# Refining a minibinder against KLLA0E04115p

The target is KLLA0E04115p from Kluyveromyces.

Target sequence: MSLPELPPRPDRPKSTESLHCSDVELPQNVDLLTFNDIQQLLQQQDMPKEYAKRFNDNLVQDISNKSVAWKAQAEQLIEGLNKLAENKRHLKGELDSFKKLEFEYMKKWQDLDLLINSKFSNDALKKQLRHNVINLDEKSSHMVNEVPVTDESLDLFLEQYVNERTEYHLQREKLATWEQQDTLRLP

Starting binder sequence: MKYFRIFRRLIDRFGFTPEQVEFLAELAGSGFGRDAAFRRLRRNPSVSLSSYIALDFLFAVLRERRR

Every structure and every effect on binding described here is computed, and none has been measured.

## Step 1: Lys2 to His

Is the binder predicted to hold the target less well when Lys2, in its first helix, becomes His?

Result: No, about as well. Lys2 rests against target Val147, whereas His2 lies against Val149 in the same loop, so one contact seems to replace the other. Binder Arg9 also loses its salt bridge to target Asp151. The starting design remains the parent, the best design so far and the basis for the next step.

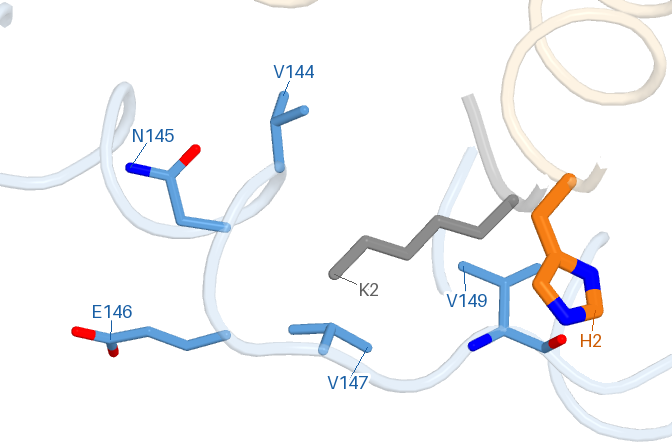
Lys2 to His, with the old side chain in gray, the new one in orange and target residues, including Val147 and Val149, in blue. Here and below, any dashes link polar atoms that lie close in one sampled model; the description keeps to bonds found in a majority of the models.

## Step 2: Asp35 to Glu and Ala60 to Tyr

Would this pair of substitutions be expected to bind less well than the parent?

Result: No, about as well. In binder helix 3, the longer Glu35 keeps the salt bridge to target Arg172. In helix 4, Tyr60 keeps alanine's contact with target Val144 and adds a hydrogen bond to Asn145. Extra contacts need not bring a predicted gain, and neither substitution is kept.

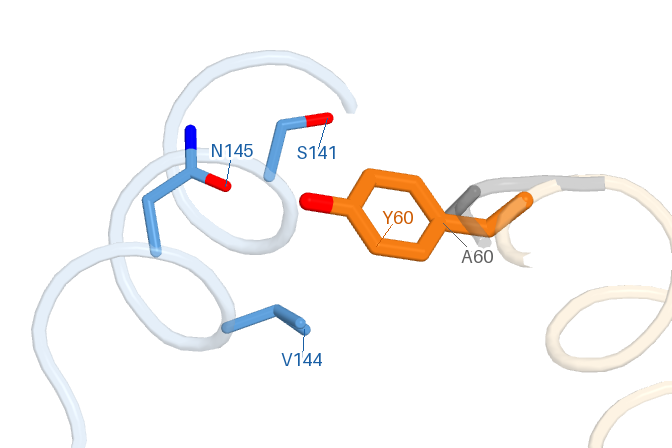
Ala60 to Tyr beside target Ser141, Val144 and Asn145.

## Step 3: Arg5 to Gly and Arg9 to Tyr

Do these substitutions in helix 1 weaken or strengthen the modelled association?

Result: They weaken it greatly. In the parent, both arginines lie against target Leu154 and pair with Asp151, and Arg9 also pairs with Asp155. The variant cannot be placed reliably on the target, so its contacts are unknown. Lost charge pairing and glycine's tendency to loosen a helix are both plausible causes, but the substitutions cannot be judged separately.

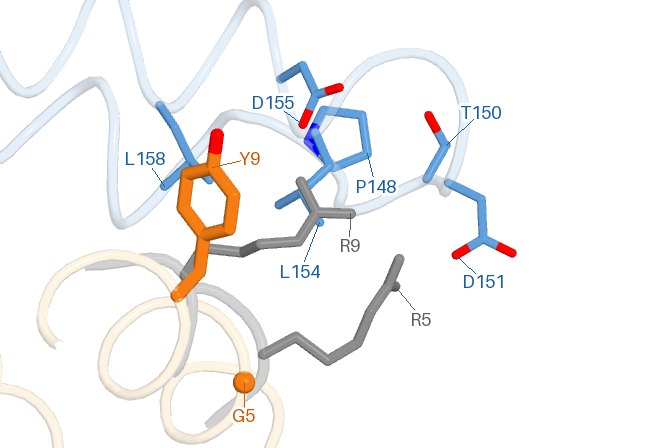
Arg5 to Gly and Arg9 to Tyr, with target Asp151, Leu154 and Asp155.

## Step 4: Glu64 to Ala

Is the Ala64 variant predicted to be a poorer binder than the parent?

Result: No, an equivalent one. Near the end of helix 4, glutamate and alanine alike only graze target Asn145, which suggests that this side chain contributes little to the interface. The parent is unchanged.

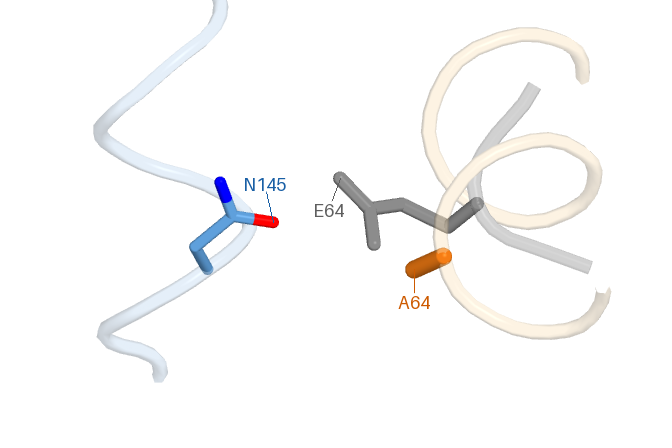
Glu64 to Ala near target Asn145.

## Step 5: Phe38 to Tyr and Ala60 to Tyr

If these were the only differences from the parent, would predicted binding remain the same?

Result: No, it would increase, and this variant becomes the parent. Tyr38 sits against target His169 and Arg172, as phenylalanine does. Tyr60 again covers target Val144 and hydrogen-bonds to Asn145, while binder Ile53 shifts from target Thr166 toward Tyr161.

Tyrosine offers both a ring for packing and a hydroxyl for polar neighbors, which may suit these mixed surfaces. Neither substitution is tested alone, however, and Tyr60 gives only a tie alongside Glu35 in step 2, so the credit belongs to the pair.

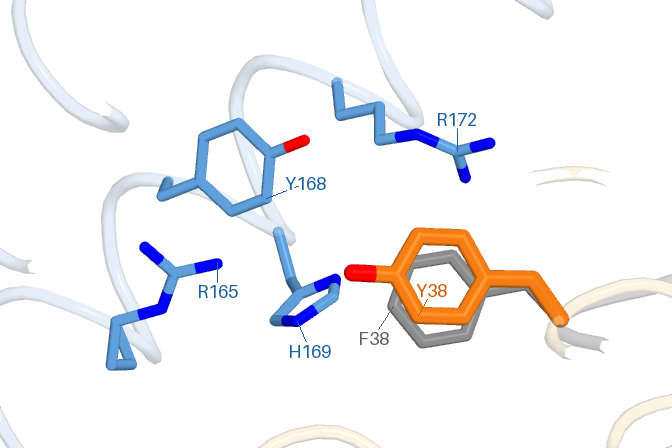
Phe38 to Tyr among target Arg165, Tyr168, His169 and Arg172.

## Step 6: Phe57 to Arg

Which tag fits this variant's predicted binding against the parent: better, worse or tie?

Result: Worse, by a wide margin. Phe57, in helix 4, nestles against target Val144 and Tyr161 and has a backbone hydrogen bond with the latter. Arg57 hardly reaches either. Binder Tyr3 also loses contact with target Val144, and binder Ile53 with target Tyr161. A charged group is probably a poor match for this largely nonpolar patch, and Phe57 stays.

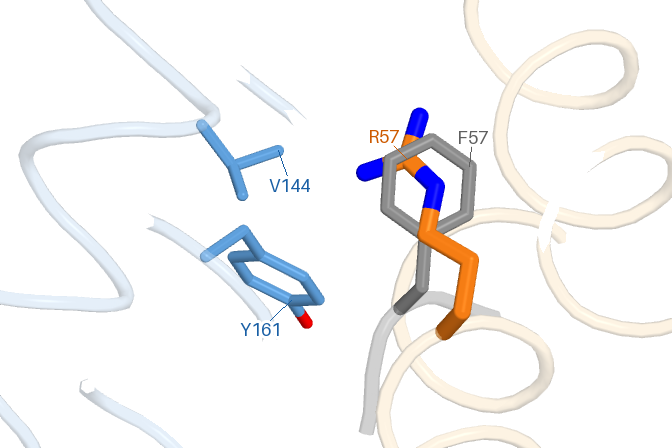
Phe57 to Arg beside target Val144 and Tyr161.

## Step 7: Arg13 to Glu and Leu49 to Lys

Is this variant predicted to bind less well than the parent?

Result: Yes, less well. In the parent, Arg13 of helix 1 forms a salt bridge with target Glu159, while Glu13 merely brushes Leu158. In helix 4, Leu49 lies against target Thr166 and His169, while Lys49 only skims Leu170. The charge reversal, the lost packing or both could explain the decline, and the pair is discarded.

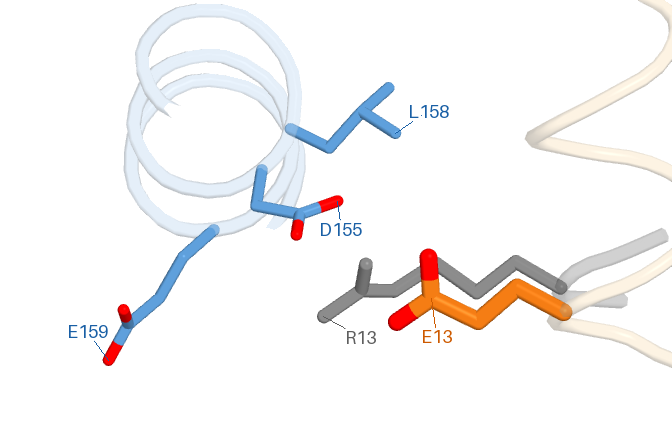
Arg13 to Glu near target Asp155, Leu158 and Glu159.

## Step 8: Tyr3 to Trp

Would the Trp3 variant be expected to bind less well than the parent?

Result: No, about as well. Tyr3, early in helix 1, contacts target Val144, and the larger tryptophan spans both Val144 and Val147. Either aromatic ring seems adequate against these valines, and the parent keeps Tyr3.

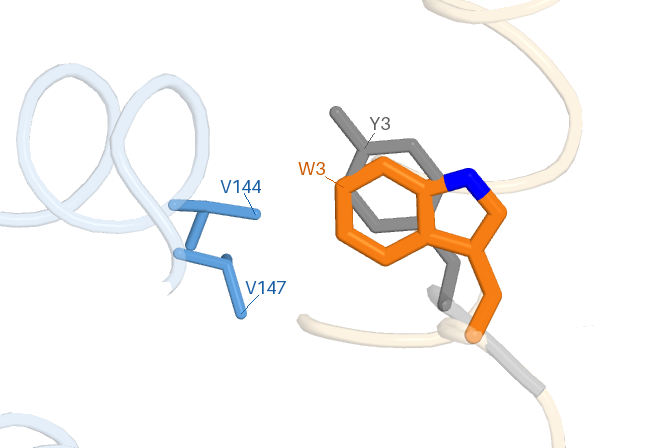
Tyr3 to Trp beside target Val144 and Val147.

## Step 9: Ile53 to His

Does this substitution in helix 4 weaken or strengthen the computed association?

Result: It weakens it sharply. Ile53 presses against target Tyr161 and Arg165. His53 keeps Arg165, exchanges Tyr161 for Val162 and hydrogen-bonds to Thr166, while binder Leu49 loses target His169. The new hydrogen bond apparently cannot make up for replacing a branched, nonpolar side chain with a flat, polar ring. Ile53 stays.

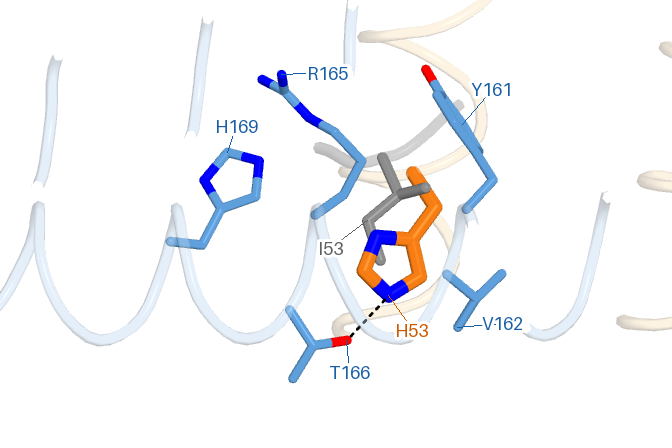
Ile53 to His among target Tyr161, Val162, Arg165 and Thr166.

## Step 10: Tyr52 to Lys

Is the Lys52 variant modelled as a poorer binder than the parent?

Result: No, as an equivalent one. From helix 4, lysine preserves tyrosine's contact with target His169 and adds a salt bridge to Glu173. Salt bridges often yield little because their charges already interact well with water, which may apply here. The substitution is not carried forward.

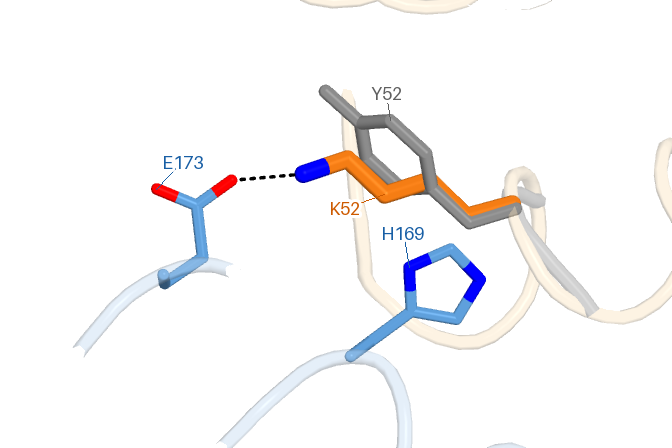
Tyr52 to Lys with target His169 and Glu173.

## Step 11: Tyr38 to Lys

If Lys38 were the only difference from the parent, would predicted binding remain the same?

Result: Yes, roughly the same. The ring's contacts with target His169 and Arg172 disappear, and lysine places its positive charge near target Arg165. Binder Arg42 also loses its salt bridge to target Glu173. Gains elsewhere, such as binder Ile53's backbone hydrogen bond with target Tyr161, may compensate, but the contacts do not clearly explain the tie. Tyr38 is retained.

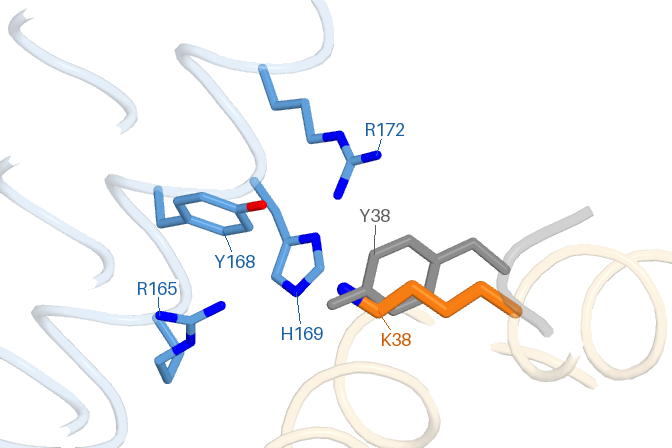
Tyr38 to Lys near target Arg165, His169 and Arg172.

## Step 12: Phe14 to Trp

Should this variant's computed binding be tagged better, worse or tie?

Result: Tie. Both rings reach from helix 1 to target Val162, and the extra bulk of tryptophan finds no new partner. Binder Arg9 regains its salt bridge to target Asp151 without evident benefit, and the parent stands.

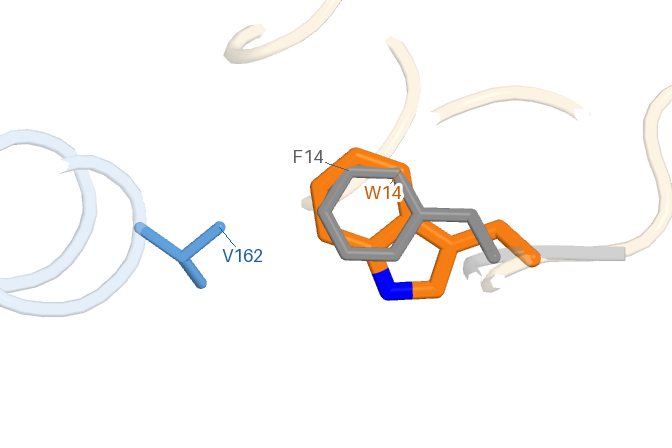
Phe14 to Trp beside target Val162.

## Step 13: Phe57 to Met

Is the Met57 variant predicted to bind less well than the parent?

Result: No, it is predicted to bind better, and it becomes the parent. Met57 keeps the packing and backbone hydrogen bond with target Tyr161 but gives up Val144. Around it, binder Leu10 gains contact with target Tyr161, and binder Lys2 hydrogen-bonds to the backbone of target Val144. Binder Tyr60 switches its hydrogen bond from target Asn145 to Ser141.

Methionine's flexibility may let the neighboring residues settle more favorably. Arginine is flexible too, yet fares badly in step 6, so remaining nonpolar probably matters as well.

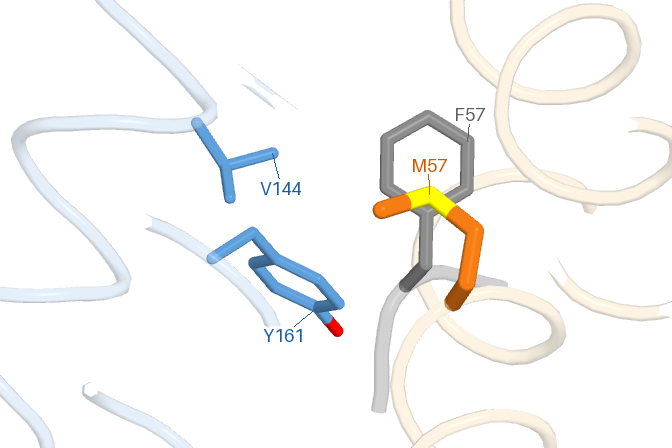
Phe57 to Met beside target Val144 and Tyr161.

## Step 14: Leu10 to Tyr

Would the Tyr10 variant be expected to bind less well than the parent?

Result: No, about as well. Leu10, in helix 1, meets target Leu158 and Tyr161, whereas tyrosine meets Leu158 and Val162. Meanwhile, binder Phe14 loses target Val162, and binder Ile53 loses target Tyr161. The larger ring seems to redistribute packing without improving it, and Leu10 stays.

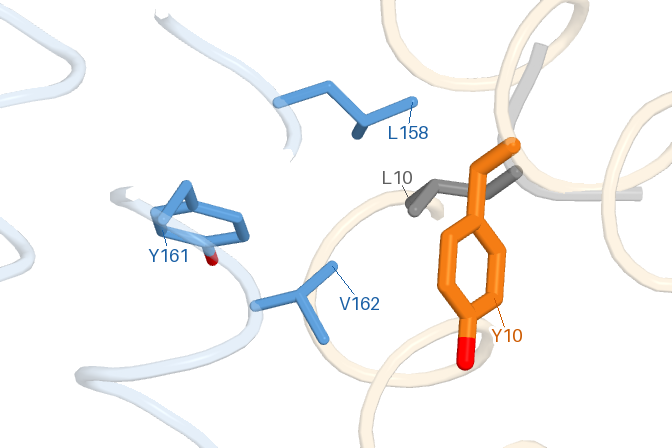
Leu10 to Tyr among target Leu158, Tyr161 and Val162.

## Step 15: Asp35 to Thr

Does this substitution weaken or strengthen the predicted association?

Result: It does neither. Asp35 forms a salt bridge with target Arg172, while the neutral threonine finds no lasting partner. Together with the tie in step 2, this suggests that the position is tolerant and its salt bridge dispensable. The parent keeps Asp35.

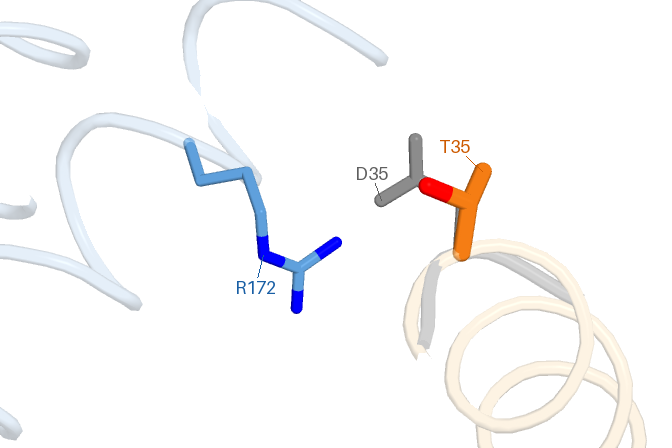
Asp35 to Thr near target Arg172.

## Step 16: Arg13 to Tyr and Asp56 to Leu

Is this variant predicted to be a poorer binder than the parent?

Result: Yes, a far poorer one. In the current parent, Arg13 only grazes target Leu158, Glu159 and Val162. Asp56, in helix 4, forms a salt bridge with target Arg165 and a hydrogen bond with His169, neither of which a leucine side chain can make. Losing Asp56 is thus the likelier cause, though it is not isolated and the variant has no trustworthy bound structure to inspect. Both substitutions are dropped.

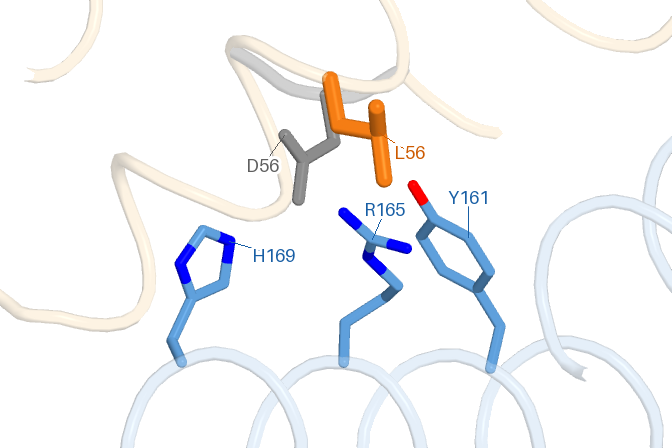
Asp56 to Leu, with the variant laid onto the earlier design's pose beside target Tyr161, Arg165 and His169.

## Step 17: Phe16 to Leu and Arg42 to Ala

If only these substitutions separated the variant from the parent, would computed binding remain the same?

Result: Yes, about the same. Binder position 16 lies in a loop, where neither side chain engages the target consistently. In helix 3, Ala42 gives up arginine's salt bridge to target Glu173 and makes no replacement contact. That bridge also appears optional, and the parent is unchanged.

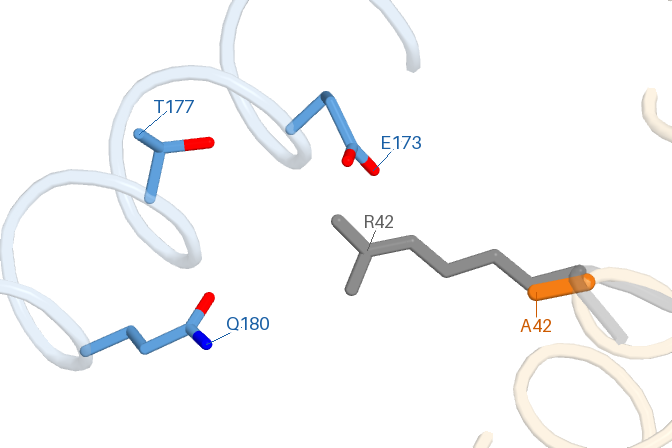
Arg42 to Ala near target Glu173, Thr177 and Gln180.

## Step 18: Tyr52 to Asn and Asp56 to Trp

How should this pair's predicted binding be tagged: better, worse or tie?

Result: Worse, and greatly so. In the parent, Tyr52 leans on target His169, and Asp56 engages both His169 and Arg165. No dependable placement emerges for the variant, and it is set aside. Since position 52 tolerates lysine and step 16 also removes Asp56, suspicion falls on exchanging the small acid for a bulky ring, although Asn52 may contribute.

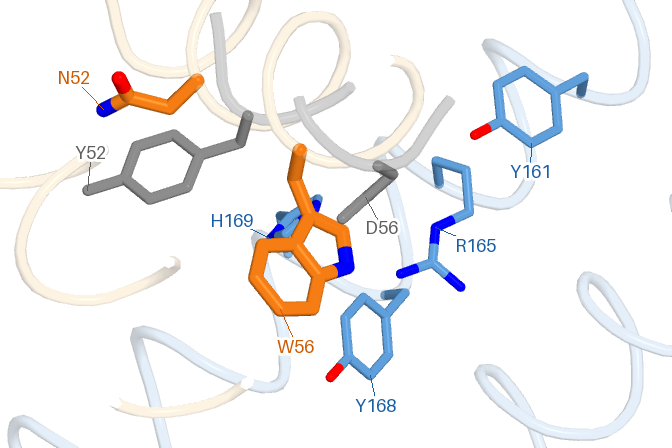
Tyr52 to Asn and Asp56 to Trp, with the variant laid onto the earlier design's pose beside target Tyr161, Arg165, Tyr168 and His169.

## The final design and what the target favors

The best design is the parent from step 13, carrying Phe38 to Tyr, Phe57 to Met and Ala60 to Tyr. It is predicted to bind far better than the starting design, and its interface is modelled with confidence.

Final binder sequence: MKYFRIFRRLIDRFGFTPEQVEFLAELAGSGFGRDAAYRRLRRNPSVSLSSYIALDMLFYVLRERRR

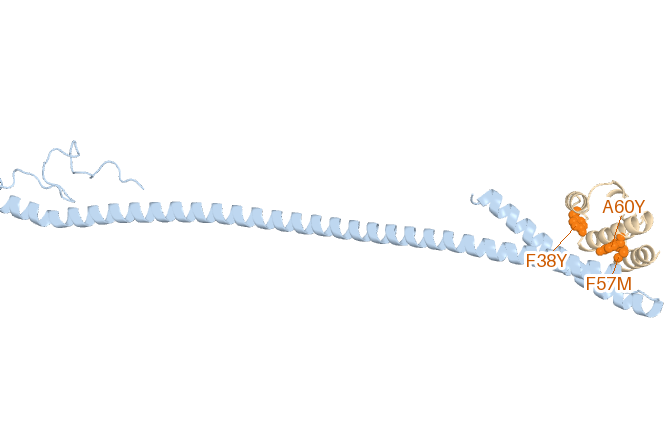
The final complex, with the target in pale blue, the binder in pale orange and the side chains that differ from the start as orange spheres.

The predictions favor nonpolar side chains from binder helix 4 against target Tyr161: isoleucine at 53, and methionine ahead of phenylalanine at 57. Beside them, Asp56 appears to supply the small, acidic partner for target Arg165 and His169. Tyrosines at 38 and 60 are favored as a pair, although 38 also accepts lysine.

Binder helix 1 extends the nonpolar surface through Tyr3, Ile6, Leu10 and Phe14, where larger rings at 3, 10 or 14 bring no predicted gain. Its Arg5 and Arg9, facing target Asp151 and Asp155, seem worth keeping, as does Leu49 in helix 4, though that evidence comes from paired substitutions. Salt bridges from binder positions 35, 42 and 52 to target Arg172 or Glu173 each seem to matter little.

Above all, the predictions argue against putting polar or charged side chains such as His53 or Arg57 into the binder's nonpolar patch, stripping the arginines from 5 and 9 together, or replacing Asp56 with a bulky, uncharged residue.